Client: The target is the BON domain protein from Rosistilla: MITETFATQIDNEPLQIRVDSVIRQHPHLRGMGIRPHAEGQNVVLSGTVRSYFIKQMAQEAVRSVPGADRVDNQIEVHW

The starting minibinder is: NPISGIKDEEDKEFLEYFYKAAQRLAKDGKKKEVEILFRDGMKFFSKNPEARKAVAEMYEEVMKLL

Folding the sequences together gives this model.
């Protein structure tokens, strides 16, 4: 059935691509060196930022992505 | 809703992430982390009076969760 195939294609966008897009679309997060890495339904955030605020904002942005069930925030904060 | 008066869509979306982060930390009992988040958030929005007002209102609401 076309509806099932179409829905599957829409839902098949890799989680990695979706979390990368969220970070890039956000003007306050892009260019900060934040690197999301998806493994199954888990996302690991790495990189170095200069405030706890940015670290937490990256986490919430990724949590907004459907299919990101767990977010492991390994971003380092260096003032 | 502290964010409802914010007109800049990028600021509004970012403040929504901020509020969710703050609420989650508060519900987990992480008071020190909440304070750090609000200190840094207030500095981040320091040149945006409407955002600063929203952050202050969020602080009062979030502290009720602790």
């Amino acid at each position: 059935m076309i509806t099932e195939t179409f829905a599957t294609q829409i839902d098949n966008e890799p989680l990695q691509i979706r979390v990368d897009s969220v970070i890039r679309q956000h003007p306050h997060l892009r260019g900060m060196g934040i690197r999301p890495h998806a493994e199954g339904q888990n996302v690991v955030l790495s990189g170095t930022v200069r405030s706890y605020f940015i670290k937490q904002m990256a986490q919430e942005a990724v949590r907004s992505v459907p299919g990101a069930d767990r977010v492991d925030n390994q971003i380092e904060v260096h003032w | 809703n502290p964010i409802s008066g914010i007109k800049d869509e990028e600021d509004k979306e970012f403040l929504e992430y901020f509020y969710k982060a703050a609420q989650r930390l508060a519900k987990d009992g992480k008071k020190k982390e909440v304070e750090i988040l609000f200190r840094d958030g207030m500095k981040f929005f320091s040149k945006n009076p409407e955002a600063r007002k929203a952050v202050a209102e969020m602080y009062e609401e979030v502290m009720k969760l602790l």

Consultant: All structures and binding effects here are computed predictions, untested by experiment.

Client: Choose one label for the binder mutation Asp11 to Gln: beneficial, detrimental or neutral.

Consultant: Beneficial, by prediction. Asp11, in the binder's first helix, only grazes the target's His28, and Gln makes no lasting contact. Elsewhere, binder Leu25 reaches target Tyr52. Removing a charge at the interface edge may help, but the local contacts don't explain the gain. This variant becomes the reference.

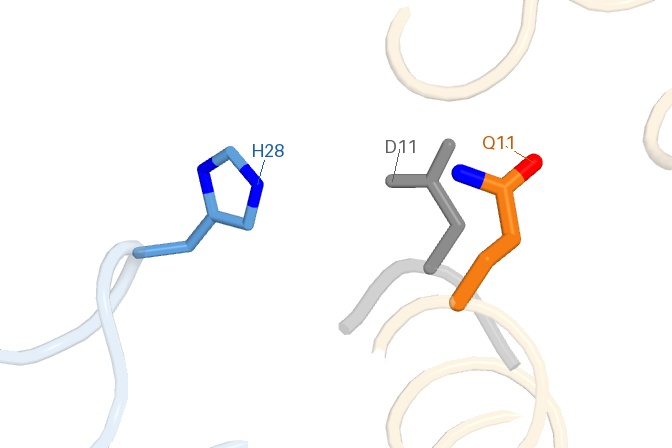
Asp11 to Gln near His28, with the old side chain gray, the new one orange and target residues blue. Dashes in these pictures mark polar contacts in a single prediction; the text goes by what most predictions agree on, which may be fewer bonds.

Client: Give a verdict on Phe44 to Tyr: tighter, looser or the same?

Consultant: Looser, in the prediction. Phe44, in the second helix, rests against the target's His28 and Phe53. Tyr keeps both and hydrogen-bonds to His28, but binder Glu10 loses target Pro27, and Leu25 loses Tyr52. Those losses may outweigh the new bond. Phe stays.

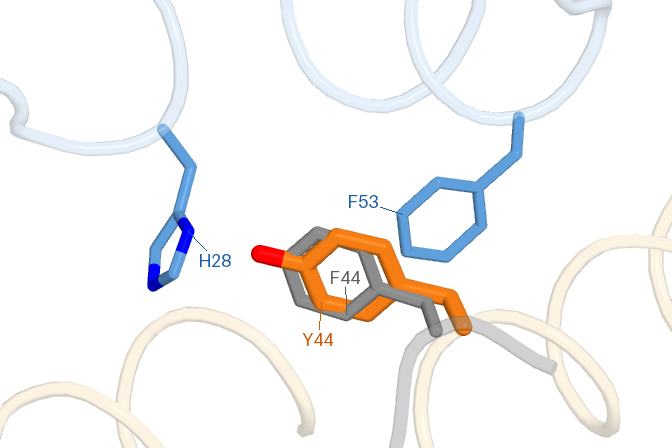
Phe44 to Tyr, with target His28 and Phe53.

Client: Does Phe45 to Tyr strengthen or weaken the complex?

Consultant: It is predicted to strengthen it. Phe45, in the second helix, leans on the target's Phe53, whereas Tyr only brushes it, so the contacts don't account for the improvement. The hydroxyl might suit a partly exposed position. Tyr45 joins Gln11 in the reference.

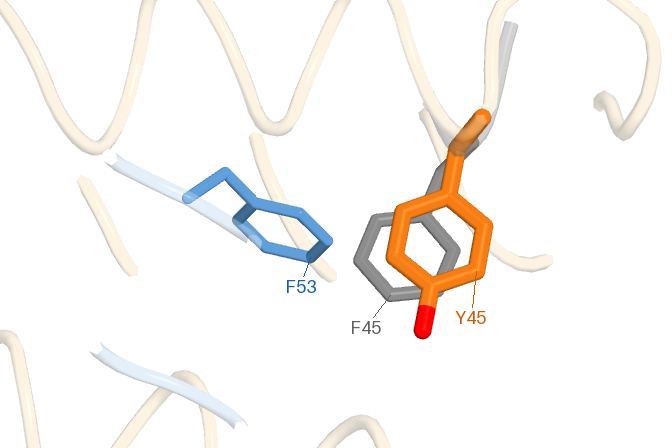
Phe45 to Tyr, with target Phe53.

Client: Does the Phe14 to Ala variant bind more tightly than the reference?

Consultant: No, it is expected to bind far less tightly. From the first helix, Phe14 spans the target's His26, His28, Leu29, Phe53 and Met57. Ala reaches only Met57, and binder Phe18 loses its own contact with that residue. Despite a new hydrogen bond from binder Asp40 to target Trp79, a methyl group apparently cannot fill the ring's space. Phe14 is kept.

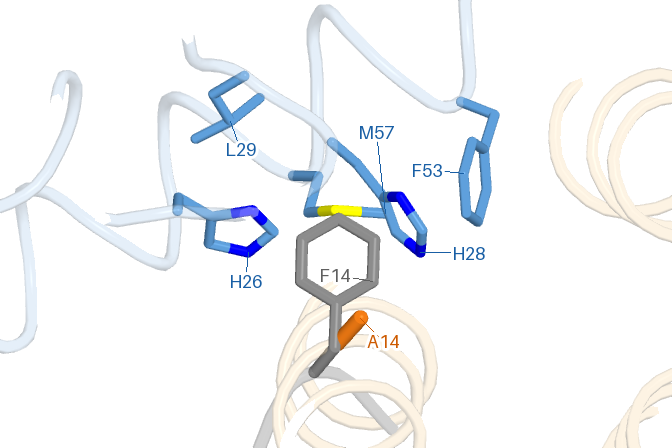
Phe14 to Ala, with target His26, His28, Leu29, Phe53 and Met57.

Client: With Tyr45 in place, what would you anticipate from Phe44 to Tyr?

Consultant: Essentially no change in predicted binding. The ring keeps the target's His28 and Phe53, adds Ile54 and again hydrogen-bonds to His28. Binder Glu10 also bonds to His28, and Asp40 meets target Ser51. The new bonds may only repay the cost of taking polar groups out of water. The reference stands.

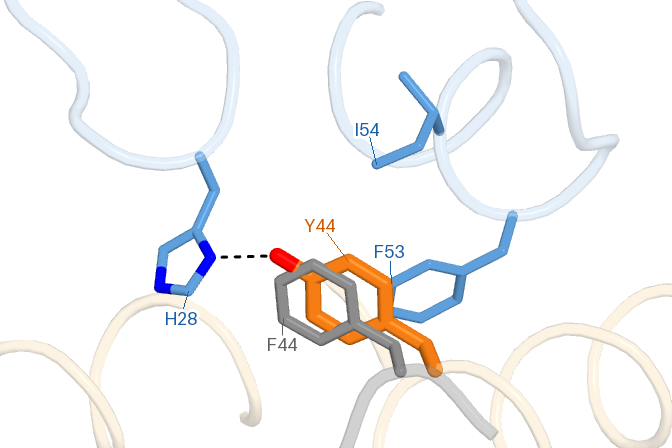
Phe44 to Tyr, with target His28, Phe53 and Ile54.

Client: Is Phe18 to Tyr beneficial, detrimental or neutral?

Consultant: Strongly detrimental, as modelled. Phe18, in the first helix, lies against the target's Phe53 and Met57. With Tyr, no reliable bound arrangement emerges, so its contacts are unknown. Plausibly this hydrophobic spot has neither room nor a partner for a hydroxyl. The mutation is dropped.

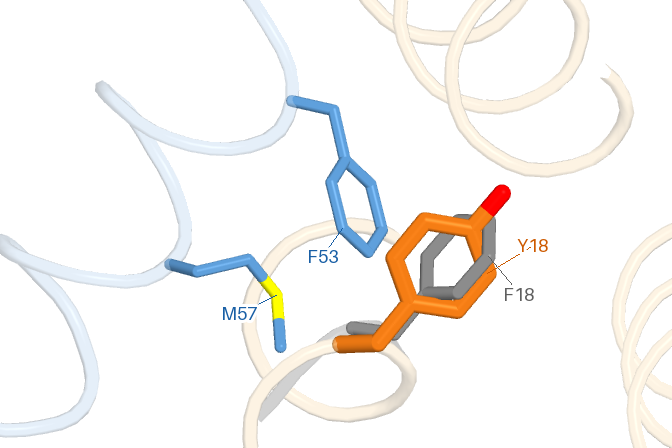
Phe18 to Tyr, with target Phe53 and Met57.

Client: And your verdict on Tyr17 to Gln?

Consultant: Much looser, by prediction. Tyr17, in the first helix, covers the target's Glu60 and Ala61. Gln instead touches Met57 and hydrogen-bonds to His26. Meanwhile, binder Phe14 shifts toward target Pro27 and away from Leu29, Phe53 and Met57. The tyrosine ring probably both supplies surface and helps seat Phe14, so it stays.

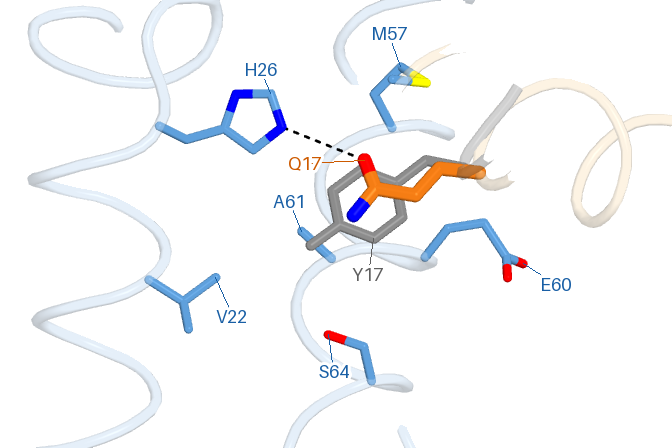
Tyr17 to Gln, with target residues including His26, Met57, Glu60 and Ala61.

Client: Would Tyr45 to Glu strengthen the complex or weaken it?

Consultant: It is predicted to weaken it greatly. Tyr45 only skims the target's Phe53, yet with Glu the binder finds no dependable placement. A charge beside the hydrophobic patch may be costly, or the ring may support the binder's own fold. The reference keeps Tyr45.

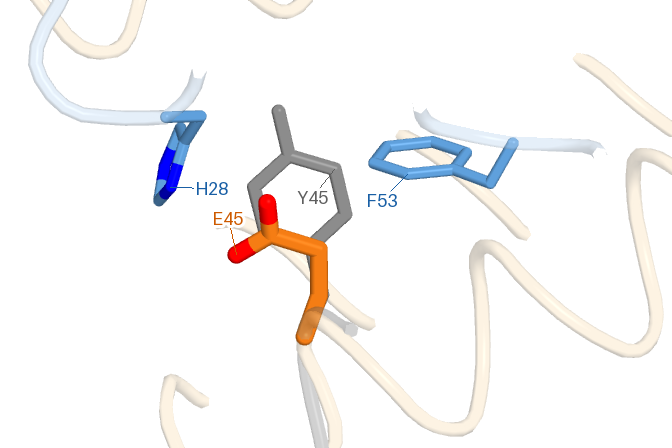
Tyr45 to Glu, with target His28 and Phe53.

Client: Does Gly41 to Phe bind more tightly than the reference?

Consultant: No, far less tightly, according to the prediction. Gly41, in the second helix, lies just within reach of the target's Phe53. With Phe there, the complex cannot be modelled convincingly. The gap is probably too small for another ring. This variant is set aside.

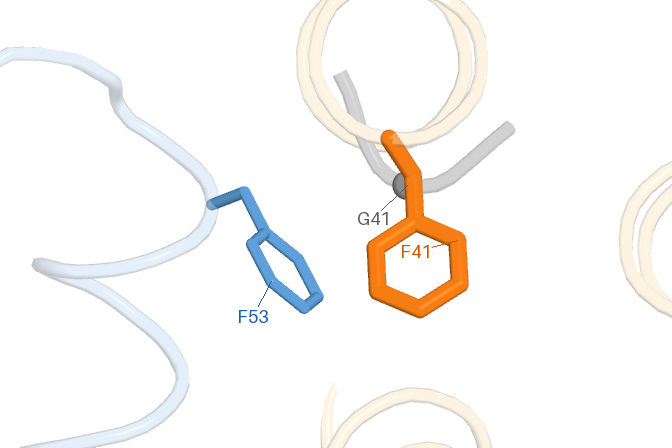
Gly41 to Phe, with target Phe53.

Client: What outcome would you anticipate for Glu33 to Pro?

Consultant: A steep decline in predicted binding. Glu33, early in the second helix, lies along the target's Tyr52, which Pro hardly reaches. Binder Leu37 also loses Tyr52, and Asp40 loses its hydrogen bond to that residue's backbone. Proline lacks a backbone amide hydrogen and may distort the helix that holds all these residues. Glu33 remains.

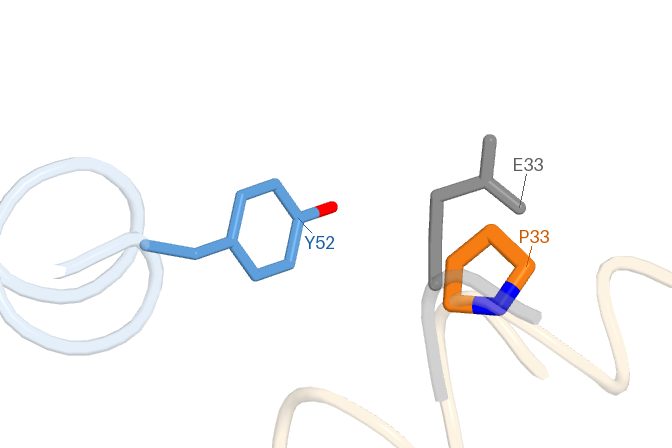
Glu33 to Pro, with target Tyr52.

Client: Which label fits Phe44 to Leu?

Consultant: Detrimental, and by a wide predicted margin. Phe44 contacts the target's His28 and Phe53, while the Leu variant has no trustworthy bound structure. Since Tyr preserves those contacts, the position seems to need a flat aromatic ring, beyond simply being hydrophobic. The reference is unchanged.

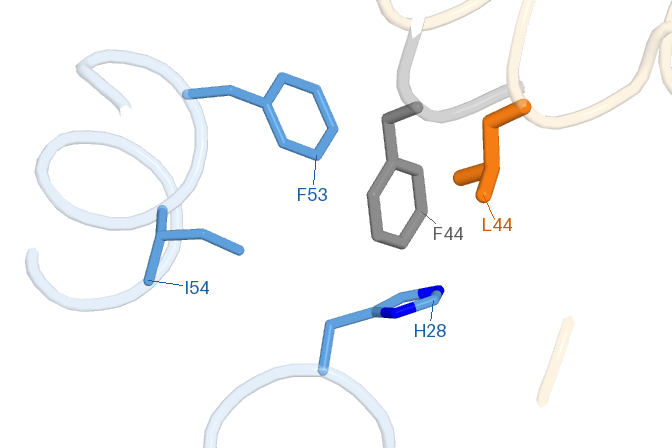
Phe44 to Leu, with target His28, Phe53 and Ile54.

Client: Tighter, looser or the same for Phe14 to Ile?

Consultant: Looser, as computed. Ile holds the target's His26 and His28 but gives up Leu29, Phe53 and Met57. Nearby gains, such as binder Tyr17 meeting Met57, don't compensate. The decline is milder than with Ala, which suggests that bulk helps but the ring's reach matters too. Phe14 stays.

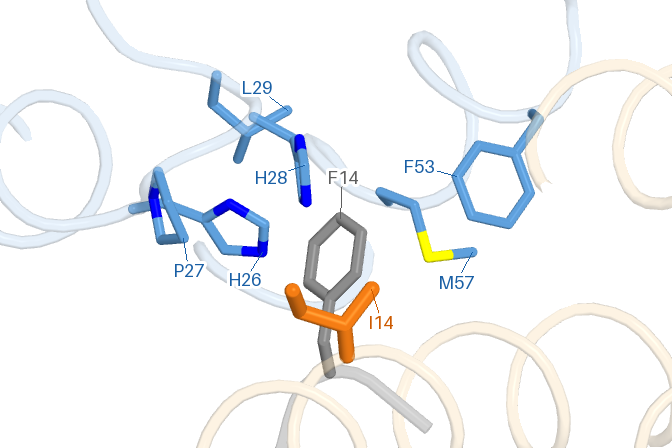
Phe14 to Ile, with target His26, Pro27, His28, Leu29, Phe53 and Met57.

Client: Does Phe18 to Leu strengthen or weaken the complex?

Consultant: The prediction is that it strengthens it. Leu keeps the ring's contacts with the target's Phe53 and Met57, and binder Asp40 picks up target Ser51. A smaller hydrophobic side chain may settle in more easily, consistent with the poor showing of the larger, more polar Tyr. Leu18 enters the reference.

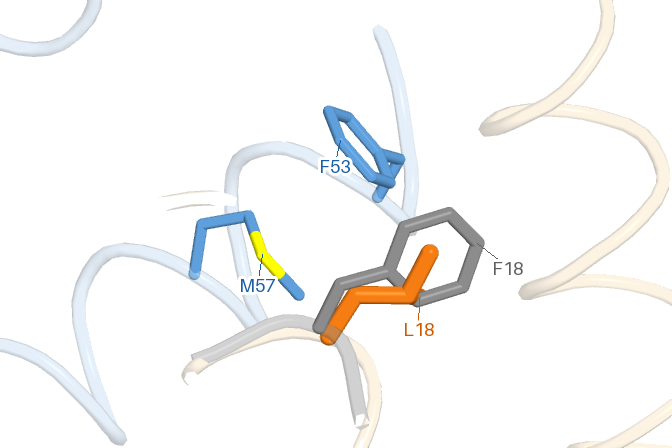
Phe18 to Leu, with target Phe53 and Met57.

Client: Is Leu18 to Arg a tighter binder than that reference?

Consultant: No, its predicted binding is far weaker. Leu18 nestles against the target's Phe53 and Met57, whereas Arg yields no credible complex. It would presumably bury a long, charged side chain among nonpolar groups, with nothing to balance the charge. Leu18 is retained.

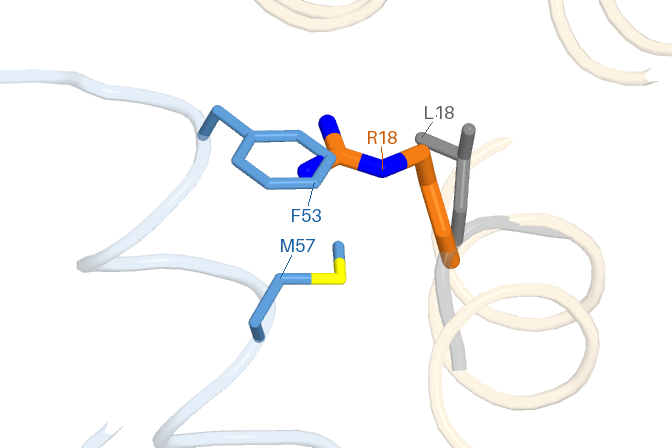
Leu18 to Arg, laid onto the earlier design's pose, with target Phe53 and Met57.

Client: What would you expect from Gly41 to Ala?

Consultant: A predicted improvement. Where Gly barely reaches the target's Phe53, Ala presses a methyl group against it. Binder Tyr45 also closes on Phe53 and Tyr17 gains target Met57, although Phe14 lets go of His26, Lys20 of Glu60 and Asp40 of Ser51. Ala probably fills a gap too small for Phe, and it favors a helix more than Gly does. It is carried forward.

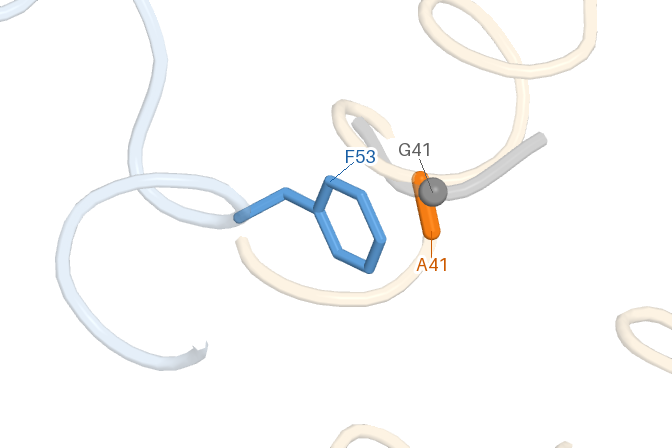
Gly41 to Ala, with target Phe53.

Client: How would you label Leu37 to Phe?

Consultant: Heavily detrimental, by prediction. Leu37, in the second helix, fits among the target's Tyr52, Phe53 and Gln56. With Phe, the binder's position on the target becomes uncertain. A rigid, larger ring likely crowds this niche. Leu37 stays.

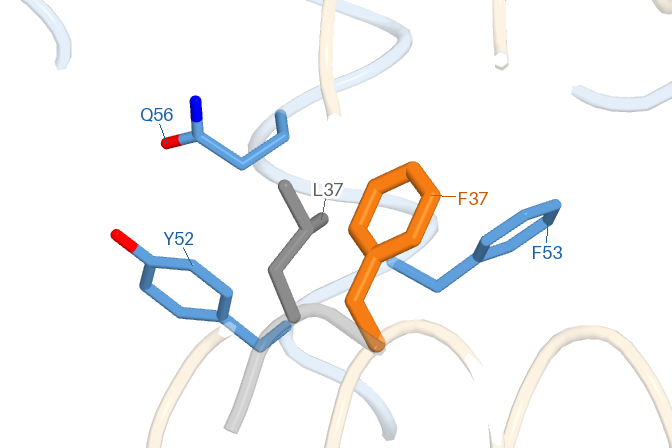
Leu37 to Phe, with target Tyr52, Phe53 and Gln56.

Client: With Leu18 and Ala41 present, what is your verdict on Phe44 to Tyr?

Consultant: About the same predicted binding. Both rings contact the target's His28, Phe53 and Ile54. Tyr and binder Glu10 each add a hydrogen bond to His28, and Phe14 regains target His26. Again, the added polar contacts bring no net benefit, so Phe44 remains.

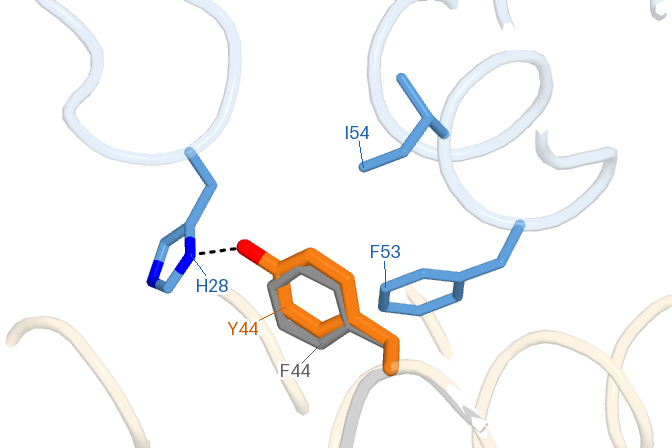
Phe44 to Tyr, with target His28, Phe53 and Ile54.

Client: Which design is best overall?

Consultant: The one combining Asp11 to Gln, Phe18 to Leu, Gly41 to Ala and Phe45 to Tyr. It is predicted to bind far better than the starting design, with a confidently modelled interface. Its sequence is: NPISGIKDEEQKEFLEYLYKAAQRLAKDGKKKEVEILFRDAMKFYSKNPEARKAVAEMYEEVMKLL

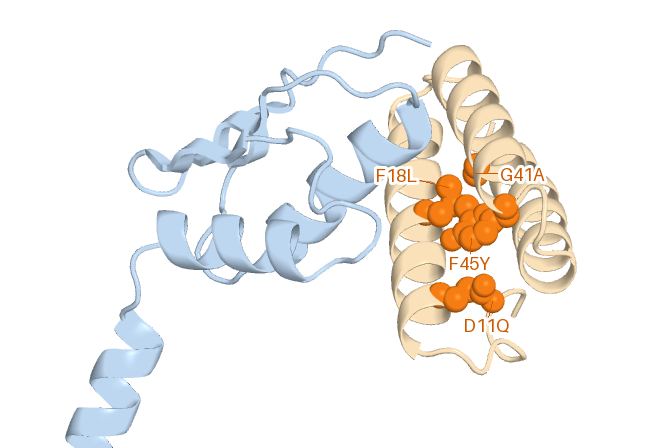
The whole final complex, with the target pale blue, the binder pale orange and side chains that differ from the start as orange spheres.

Client: So what does this target want from a binder?

Consultant: The predictions favor closely fitted hydrophobic side chains around the target's Phe53 and Met57. On the binder, that means Phe at 14, an aromatic ring at 44, medium-sized Leu at 18 and 37, and small Ala at 41. Tyr is favored at 17, over the target's Glu60 and Ala61, and at 45, beside Phe53. Neutral Gln is preferred to Asp at the peripheral position 11.

Around that core, binder Glu33, Ile36 and Leu37 hold target Tyr52, Asp40 hydrogen-bonds to Tyr52's backbone and to Trp79, and Arg24 forms a salt bridge with target Glu60. No variant changes Arg24, Ile36 or Asp40, so their importance is inferred from contacts alone.

The predictions argue against removing the rings at binder positions 14, 17 and 44, adding bulky rings at 37 and 41, putting Tyr or Arg at 18 or Glu at 45, and placing proline at 33. They favor preserving the hydrophobic fit over adding hydrogen bonds to the target's histidines.